# Mutations in a minibinder against bacteriohemerythrin

The target is bacteriohemerythrin from an uncultured *Cellulosilyticum* species.

Target sequence: MIQWKESYRIGVDIIDEQHKKLFDLAEEAEEMLELPEHSDKFDEIVEIVNELRDYVKYHFAEEEKILFEIQYSKFFKHKVAHNDFVDYIYKLDMDEIDRHQNDKILELLRALNDWLVEHVLVEDRQWSEVYKTKM

Starting binder sequence: SEAARRERIRQQGLVLIPKLIDIVEKDPGIPAPPATIRAYRDFQDLAEKGELPAFILADLQNYHASL

The predicted pose of the binder on its target:
């Protein structure tokens, strides 16, 4: 379902590696669907969600530093989109995930895929073109 | 002077940003209100520190004028 593809590269090496990490975390969550229902699965889901929360904040901060540096004209809109996704990830109810593990993993994966693909391929590619002209 | 320019940007940001937050709080048509307000509060923090970039202030001023 979720898979990093080399065609997703926007041409900014450090950001491309960070995007790949986000897809790798999402793929790790997808792998939990193949495990039997039991307490070890929940502990692993919690670890992945916490890692995703931390890495998303880190990645957005790094990306926004670049946008600041190039004085990107759509910085405000981009920052709002970042904040909105952080809000989504931090609103995940871990008790509800524990009760409905497979359904909630699928819901998370769909949201991650939709957001990551759209944001990277449309929004991040736009600013990467500006970045390349200023190098 | 550069110090005078930074102070003008600071003062203009400190006046404008609370108005933009108030607009978001009162306009049900604005998408993602908590995320938008948090972006404005981050800019407000930069303005309070004297670190608000001119291009961000200009973007905020243009948006406000379009309302």
């Amino acid at each position: 379902m979720i898979q990093w593809k080399e065609s997703y590269r926007i041409g900014v090496d450090i950001i491309d590696e960070q995007h790949k990490k986000l897809f790798d975390l999402a793929e790790e969550a997808e792998e939990m669907l193949e495990l039997p229902e039991h307490s070890d699965k929940f502990d692993e889901i919690v670890e992945i969600v916490n890692e995703l929360r931390d890495y998303v904040k880190y990645h957005f901060a790094e990306e926004e530093k670049i946008l600041f540096e190039i004085q990107y004209s759509k910085f405000f809109k981009h920052k709002v989109a970042h904040n909105d996704f952080v809000d989504y990830i931090y609103k995940l109810d871990m008790d509800e995930i524990d009760r409905h593990q497979n359904d909630k993993i699928l819901e998370l994966l769909r949201a991650l895929n939709d957001w990551l693909v759209e944001h990277v391929l449309v929004e991040d590619r736009q600013w990467s073109e500006v970045y390349k002209t200023k190098m | 002077s550069e110090a005078a320019r930074r102070e003008r940007i600071r003062q203009q940001g400190l006046v404008l940003i609370p108005k933009l937050i108030d607009i978001v709080e009162k306009d049900p048509g604005i998408p993602a209100p908590p995320a938008t307000i948090r972006a404005y509060r981050d800019f407000q923090d930069l303005a309070e520190k004297g670190e608000l970039p001119a291009f961000i202030l200009a973007d905020l001023q243009n948006y406000h004028a379009s309302l």

Every structure and binding outcome described here comes from computation rather than experiment.

## Step 1: Arg6→Gln/Thr36→Ile/Ile37→Lys

Binder Arg6, in helix 1, and Ile37, in helix 2, have no persistent contact with the target, while Thr36 grazes target Phe76 and Val80. One would expect the variant to bind about as tightly as the starting design, which remains the incumbent. Ile36 rests against target Val80, Gln6 and Lys37 stay out of the interface, and binder Pro53 loses target Phe68. The gain and the loss may offset each other.

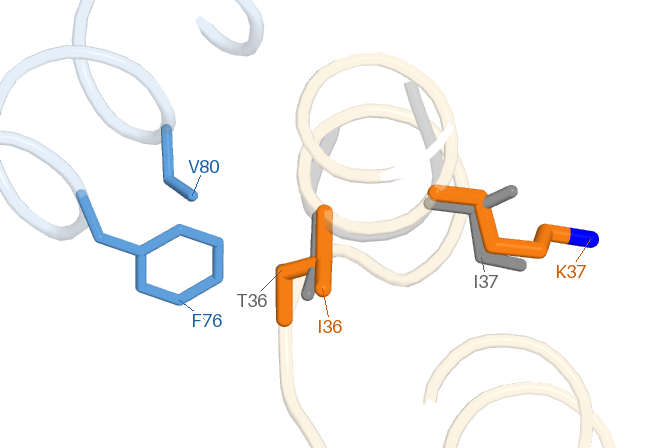
Thr36→Ile/Ile37→Lys near target Phe76 and Val80, with old side chains in gray, new ones in orange and target residues in blue. Each close-up shows one of several predicted models, with close polar atoms joined by dashes; the text counts only contacts that most of the models share.

## Step 2: Thr36→Met

This mutation lengthens the helix 2 side chain that brushes target Phe76 and Val80. With Thr36→Met, the predicted affinity falls, and the mutation is discarded. Met36 reaches target Phe76, but binder Ala39 and Phe43 both lose target Lys79. Methionine, longer than threonine or isoleucine, may disturb how the helix sits.

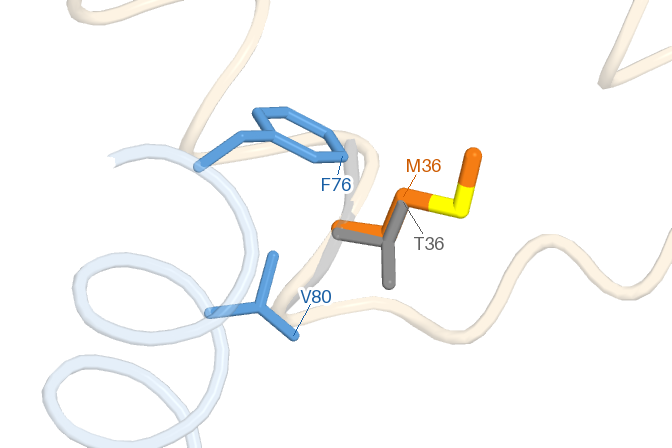
Thr36→Met with target Phe76 and Val80.

## Step 3: Ala35→Leu/Phe43→Leu/Leu46→Met

All three positions lie in binder helix 2. Ala35 contacts target Asn83 and Asp84, with a backbone hydrogen bond to Asn83; Phe43 lies against target Phe75, Phe76 and Lys79; and Leu46 meets target Phe68. With these mutations in place, predicted binding is much weaker, and the incumbent stands. The variant cannot be placed reliably on the target. Crowding at position 35 and loss of the aromatic ring at 43 are both plausible causes, but neither is tested separately.

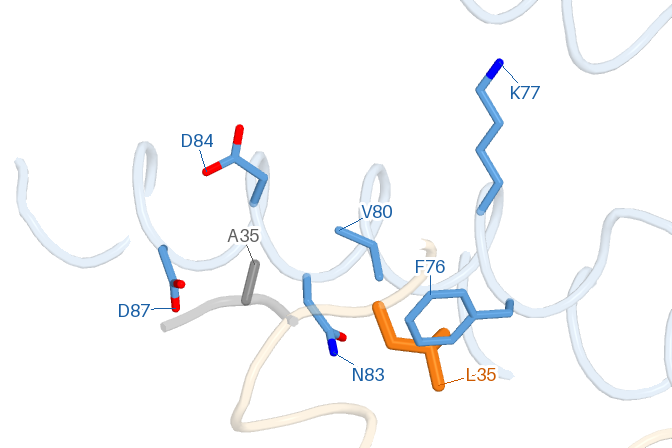
Ala35→Leu, overlaid on the incumbent's pose, with target Val80, Asn83, Asp84 and Asp87 among the residues drawn.

## Step 4: Tyr40→Ser/Pro53→Met/Asp59→Ser

Binder Tyr40, in helix 2, contacts target Phe76, and the loop residue Pro53 contacts target Phe68. Asp59, in helix 3, only skims target Ser73 and Phe76. Computed affinity worsens sharply, so the set is rejected. No dependable bound arrangement emerges. The variant gives up an aromatic ring, a rigid loop residue and a carboxylate together, and their effects cannot be separated.

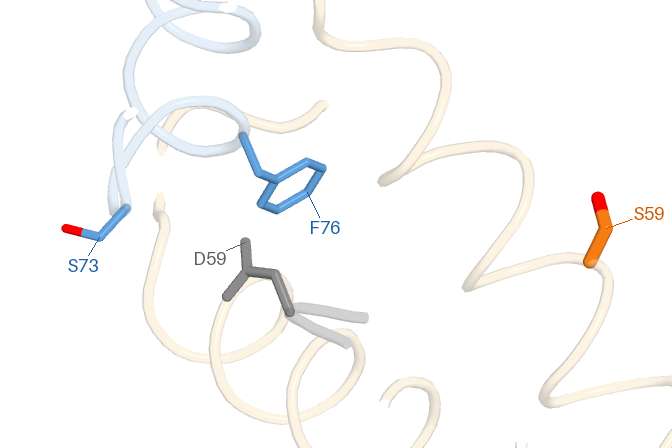
Asp59→Ser, overlaid on the incumbent's pose, with target Ser73 and Phe76.

## Step 5: Leu52→Phe

Binder Leu52 sits in the loop between helices 2 and 3 and makes no lasting target contact. Following Leu52→Phe, the target is predicted to be bound far better, and the variant becomes the incumbent.

Phe52 does not engage the target either, so the new contacts arise elsewhere. Binder Thr36 settles against target Phe76, and Asp59 contacts target Phe75 and hydrogen-bonds to its backbone. The larger ring may act within the binder, holding the two helices in a more suitable arrangement.

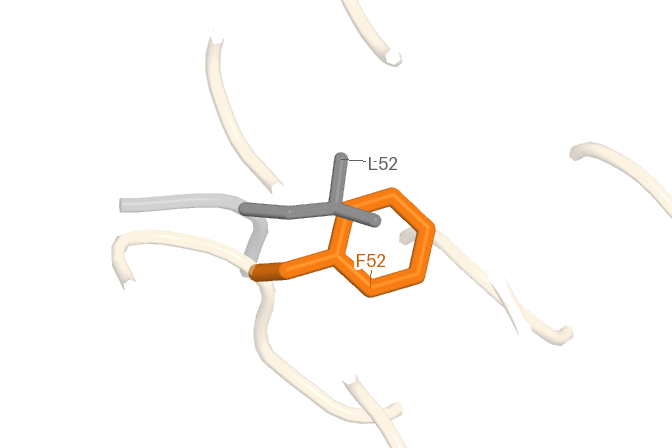
Leu52→Phe, with no target residue close enough to be drawn.

## Step 6: Ala39→Leu

Binder Ala39, in helix 2, presents its methyl group to target Phe76 and Lys79. Modelled binding after Ala39→Leu is reduced, and alanine is retained. Leu39 touches the same residues, but its neighbors rearrange. Binder Ala32 and Ala35 lose target Asp84 and Thr36 loses Phe76, while Pro33 meets target Asp84 and Asp87 and Thr36 hydrogen-bonds to Asn83. Leucine probably projects too far for this space and displaces the start of the helix.

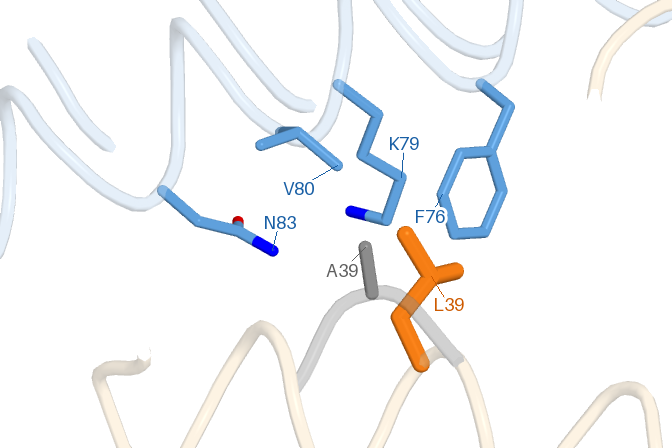
Ala39→Leu with target Phe76, Lys79, Val80 and Asn83.

## Step 7: Glu51→Asp/Phe55→Pro/Asp59→Gly

The binder's loop residue Glu51 lightly touches target Phe68. In helix 3, Phe55 contacts target Phe68 and Gln71, while Asp59 lies along target Lys74, Phe75 and Phe76 and hydrogen-bonds to the backbone of both phenylalanines. One would expect this variant to bind far more weakly than the incumbent, and it is dropped.

Pro55 retains only target Gln71, and Gly59 makes no such hydrogen bonds. Added contacts, including those of binder Asp51 and Leu46 with target Phe68, do not compensate. Proline and glycine also tend to destabilize helices, although no individual mutation can be blamed here.

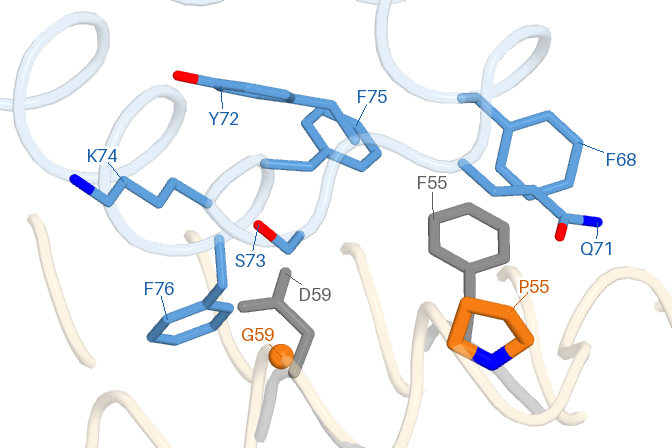
Asp59→Gly and Phe55→Pro beside target Phe68 and the stretch from Gln71 to Phe76.

## Step 8: Ile56→Leu

Binder Ile56, in helix 3, lies against target Phe68 and Phe75. With Ile56→Leu, the predicted affinity rises, and the mutation joins Phe52 in the incumbent. Leu56 has the same partners, so the contacts alone do not explain the gain. Leucine branches farther from the backbone and favors helices more than isoleucine does, which may improve the fit against these rings.

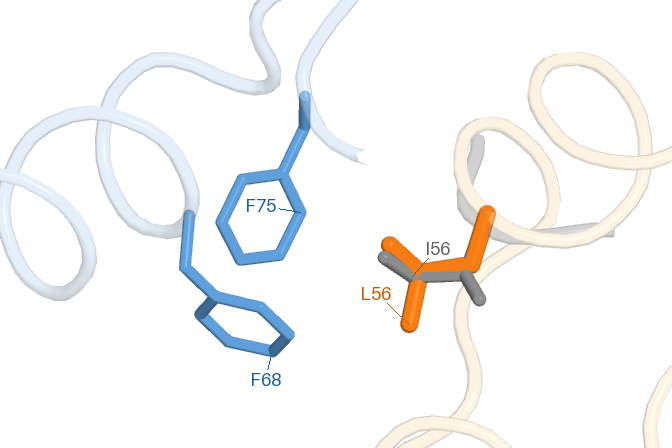
Ile56→Leu with target Phe68 and Phe75.

## Step 9: Thr36→Ser/Ala39→Gln/Phe55→Ser

In the incumbent, Thr36 contacts target Phe76 and Val80, Ala39 contacts target Phe76 and Lys79, and Phe55 spans target Phe68, Gln71 and Phe75. With these mutations in place, predicted binding is far weaker, and none is kept. The modelled complex has no trustworthy geometry. Each replacement makes a side chain more polar where it faces largely nonpolar surface, which may be too costly in combination.

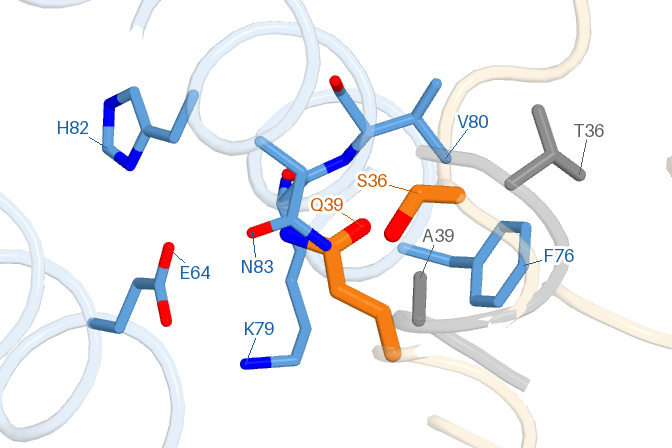
Ala39→Gln and Thr36→Ser, overlaid on the incumbent's pose, near target Phe76, Lys79, Val80 and Asn83.

## Step 10: Tyr63→Phe

Binder Tyr63, toward the end of helix 3, rests on target Phe76 and Lys77. Computed affinity is maintained without its hydroxyl group, and the incumbent stays. Phe63 preserves both contacts, suggesting that the ring does the work here.

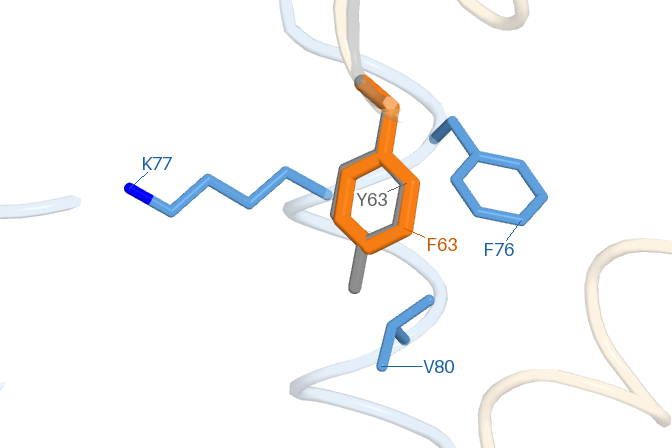
Tyr63→Phe with target Phe76, Lys77 and Val80.

## Step 11: Thr36→Ile

This mutation from step 1 is now made alone, in an incumbent whose Thr36 already contacts target Phe76 and Val80. Following Thr36→Ile, the target is predicted to be bound about as well as before, so threonine remains. Ile36 keeps both partners. The two residues branch at the β-carbon, and that shared compact shape may matter more than polarity.

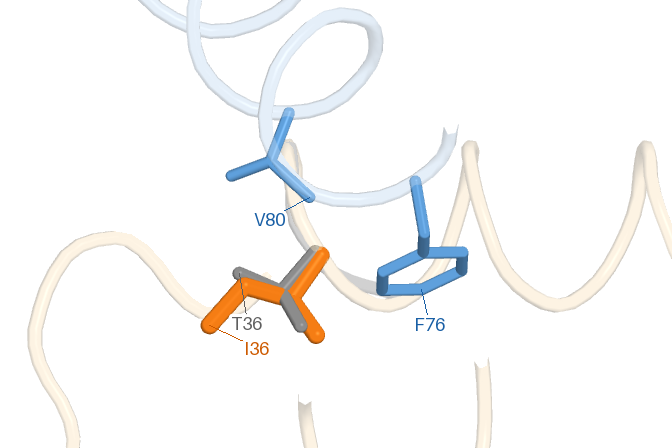
Thr36→Ile with target Phe76 and Val80.

## Step 12: Tyr40→Val

Binder Tyr40 offers an aromatic side chain from helix 2 to target Phe76. Modelled binding after Tyr40→Val is essentially unchanged, and the mutation is not adopted. Val40 still reaches Phe76, although binder Tyr63 loses target Lys77. A ring appears unnecessary at position 40.

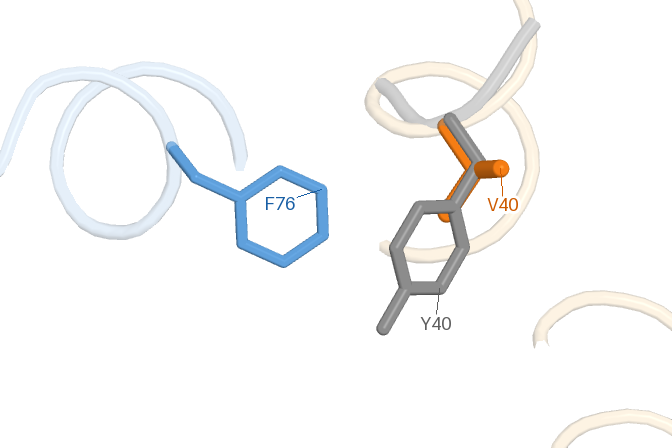
Tyr40→Val with target Phe76.

## Step 13: Tyr40→Phe/Asp42→Glu/Phe55→Thr

Binder Tyr40 touches target Phe76, Asp42 forms a salt bridge from helix 2 to target Lys79, and Phe55 covers target Phe68, Gln71 and Phe75. One would expect the variant to bind more weakly than the incumbent, which is retained.

Phe40 keeps its contact. Glu42 preserves the salt bridge but brings its negative charge close to target Glu64. Thr55 reaches only target Gln71, and other contacts lapse, including that of binder Leu56 with target Phe68. Charge repulsion, lost aromatic packing or both could account for the decline.

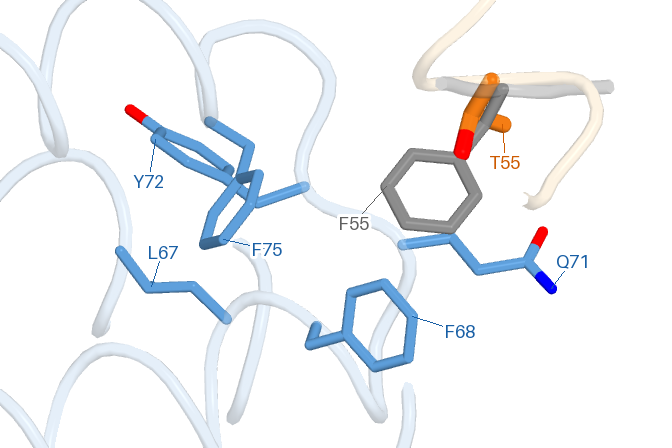
Phe55→Thr with target Leu67, Phe68, Gln71, Tyr72 and Phe75.

## Step 14: Tyr40→His

Here a smaller, more polar ring replaces the binder tyrosine that meets target Phe76. With Tyr40→His, the predicted affinity stays roughly where it was, leaving the incumbent unchanged. His40 maintains the contact. As with valine, touching Phe76 seems sufficient, with some latitude in chemistry.

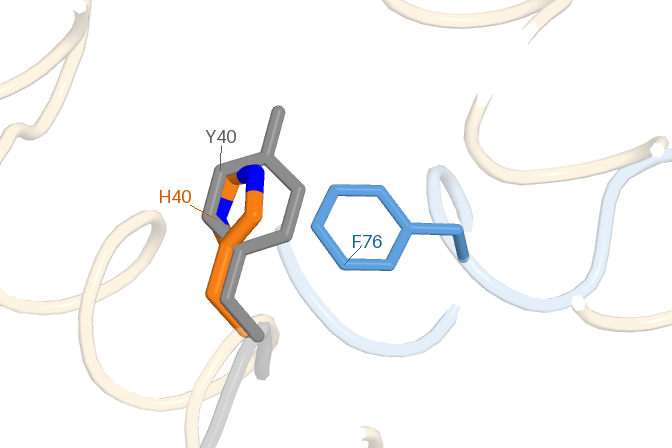
Tyr40→His with target Phe76.

## Step 15: Arg38→Glu

Binder Arg38, in helix 2, forms a salt bridge with target Asp87 and lies against target Asn83, hydrogen-bonding to its backbone. With Arg38→Glu in place, predicted binding is much weaker, and arginine is kept.

Glu38 has no stable target contact. Binder Ala35 loses target Asp84, and Thr36 and Ala39 lose target Phe76, while Pro33 and Thr36 make new contacts around target Asn83. The charge reversal probably replaces attraction to Asp87 with repulsion and unseats this end of the helix.

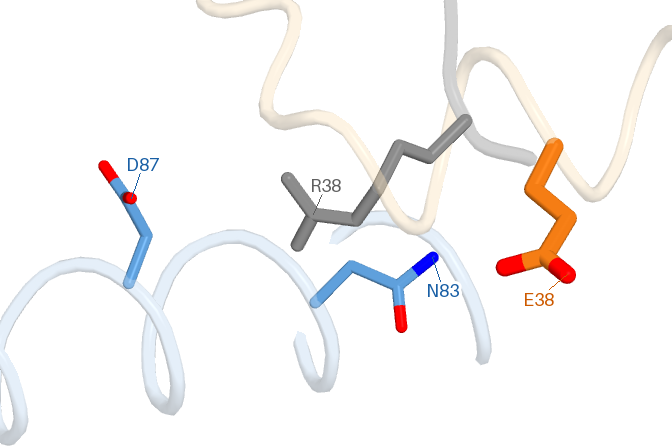
Arg38→Glu with target Asn83 and Asp87.

## Step 16: Phe55→Ile

Binder Phe55, whose ring meets target Phe68, Gln71 and Phe75, is now changed on its own. Computed affinity worsens greatly, and the mutation is rejected. Ile55 keeps target Gln71 but reaches neither phenylalanine. Binder Leu56 also loses target Phe75, and Thr36 loses Phe76, despite new contacts from Ala39 and Glu51. Hydrophobicity alone appears insufficient at this position.

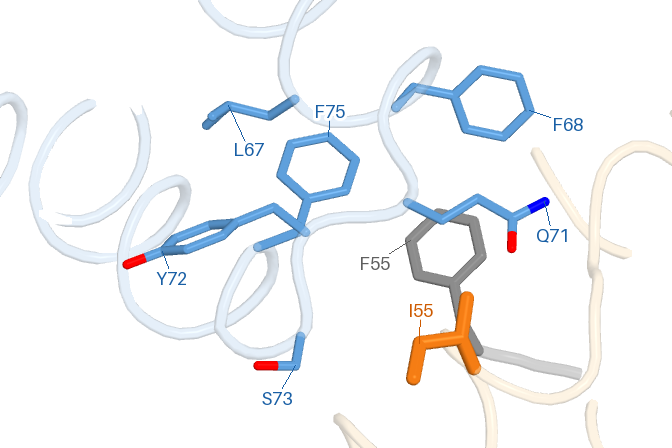
Phe55→Ile with target Phe68, Gln71, Phe75 and neighboring residues.

## Step 17: Phe55→Leu

Leucine, with its different branching, replaces the same binder ring beside target Phe68, Gln71 and Phe75. Following Phe55→Leu, the target is predicted to be bound far worse, so phenylalanine stays.

Leu55 likewise touches only target Gln71. Binder Asp59 loses its hydrogen bond to the target Phe75 backbone and its contact with Phe76, and Tyr63 loses target Lys77. Every replacement with a defined bound structure misses both Phe68 and Phe75, suggesting that a broad, flat ring is needed to span them.

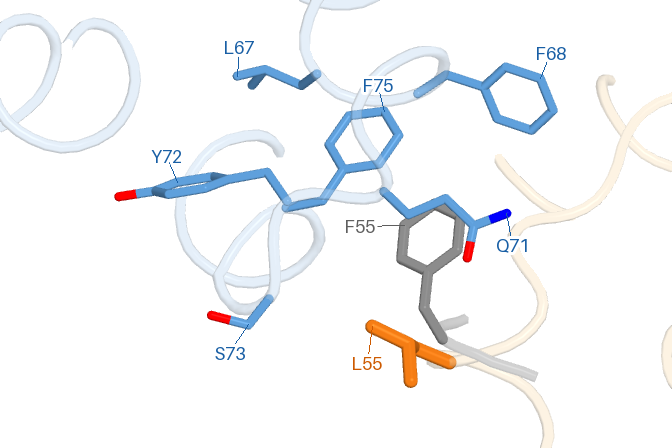
Phe55→Leu with target Phe68, Gln71, Phe75 and neighboring residues.

## Step 18: Arg6→Gln/Ala39→Val/Tyr40→Leu

Binder Arg6 has no regular target partner, Ala39 contacts target Phe76 and Lys79, and Tyr40 contacts target Phe76. Modelled binding after these mutations is improved, and all three enter the incumbent.

Gln6 remains outside the interface, Leu40 keeps target Phe76, and Val39 adds target Val80 and Asn83 to alanine's contacts. Binder Arg38 now hydrogen-bonds to target Asn83 itself rather than to its backbone, while Ala35 loses its hydrogen bond and Thr36 loses target Phe76. Valine may fill a space too shallow for the leucine of step 6, but no variant isolates it, so the gain belongs to the set.

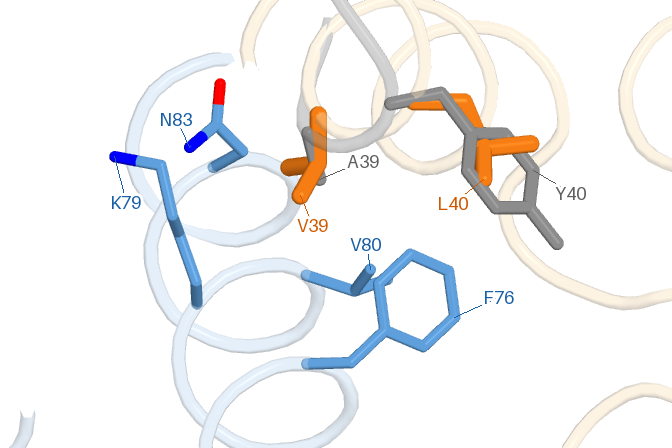
Ala39→Val and Tyr40→Leu with target Phe76, Lys79, Val80 and Asn83.

## Final design

The best design overall carries Arg6→Gln/Ala39→Val/Tyr40→Leu/Leu52→Phe/Ile56→Leu. It is predicted to bind far better than the starting design, and its interface is modelled with confidence.

Final binder sequence: SEAARQERIRQQGLVLIPKLIDIVEKDPGIPAPPATIRVLRDFQDLAEKGEFPAFLLADLQNYHASL

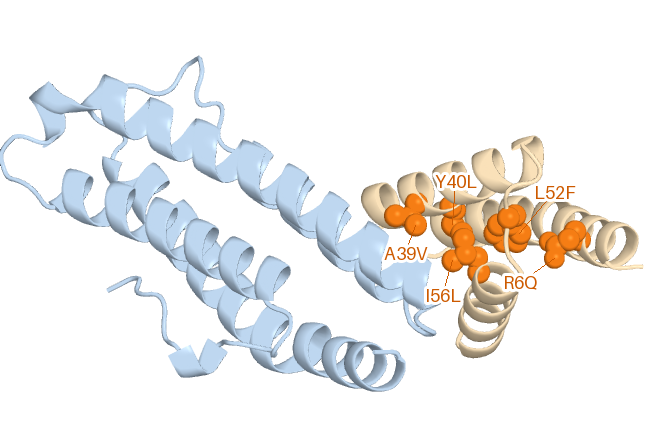
The final complex, with the target in pale blue, the binder in pale orange and side chains that differ from the start as orange spheres.

## What the predictions favor

The predictions favor nonpolar coverage of target Phe68, Phe75 and Phe76. Binder position 55 calls for phenylalanine, and position 56 prefers leucine to isoleucine. Binder Pro53 adds to the contact with Phe68, Phe43 meets Phe75 and Phe76, and Leu60 and Tyr63 help enclose Phe76. Position 63 accepts either tyrosine or phenylalanine, and position 40 accommodates tyrosine, histidine, valine or, in the final combination, leucine. Phenylalanine at binder position 52 is strongly favored despite having no steady contact with the target.

Compact side chains suit the helix 2 positions near target Val80: threonine or isoleucine at 36, and alanine or, in the final combination, valine at 39. Polar contacts flank the nonpolar patch. Binder Arg38 supplies a positive charge to target Asp87 and a hydrogen bond to Asn83, while Asp59 hydrogen-bonds to the backbone of target Phe75 and Phe76, although it is never mutated alone.

The changes to avoid are a negative charge at binder position 38, methionine at 36, leucine at 39 and, at 55, a smaller aliphatic side chain in place of the ring.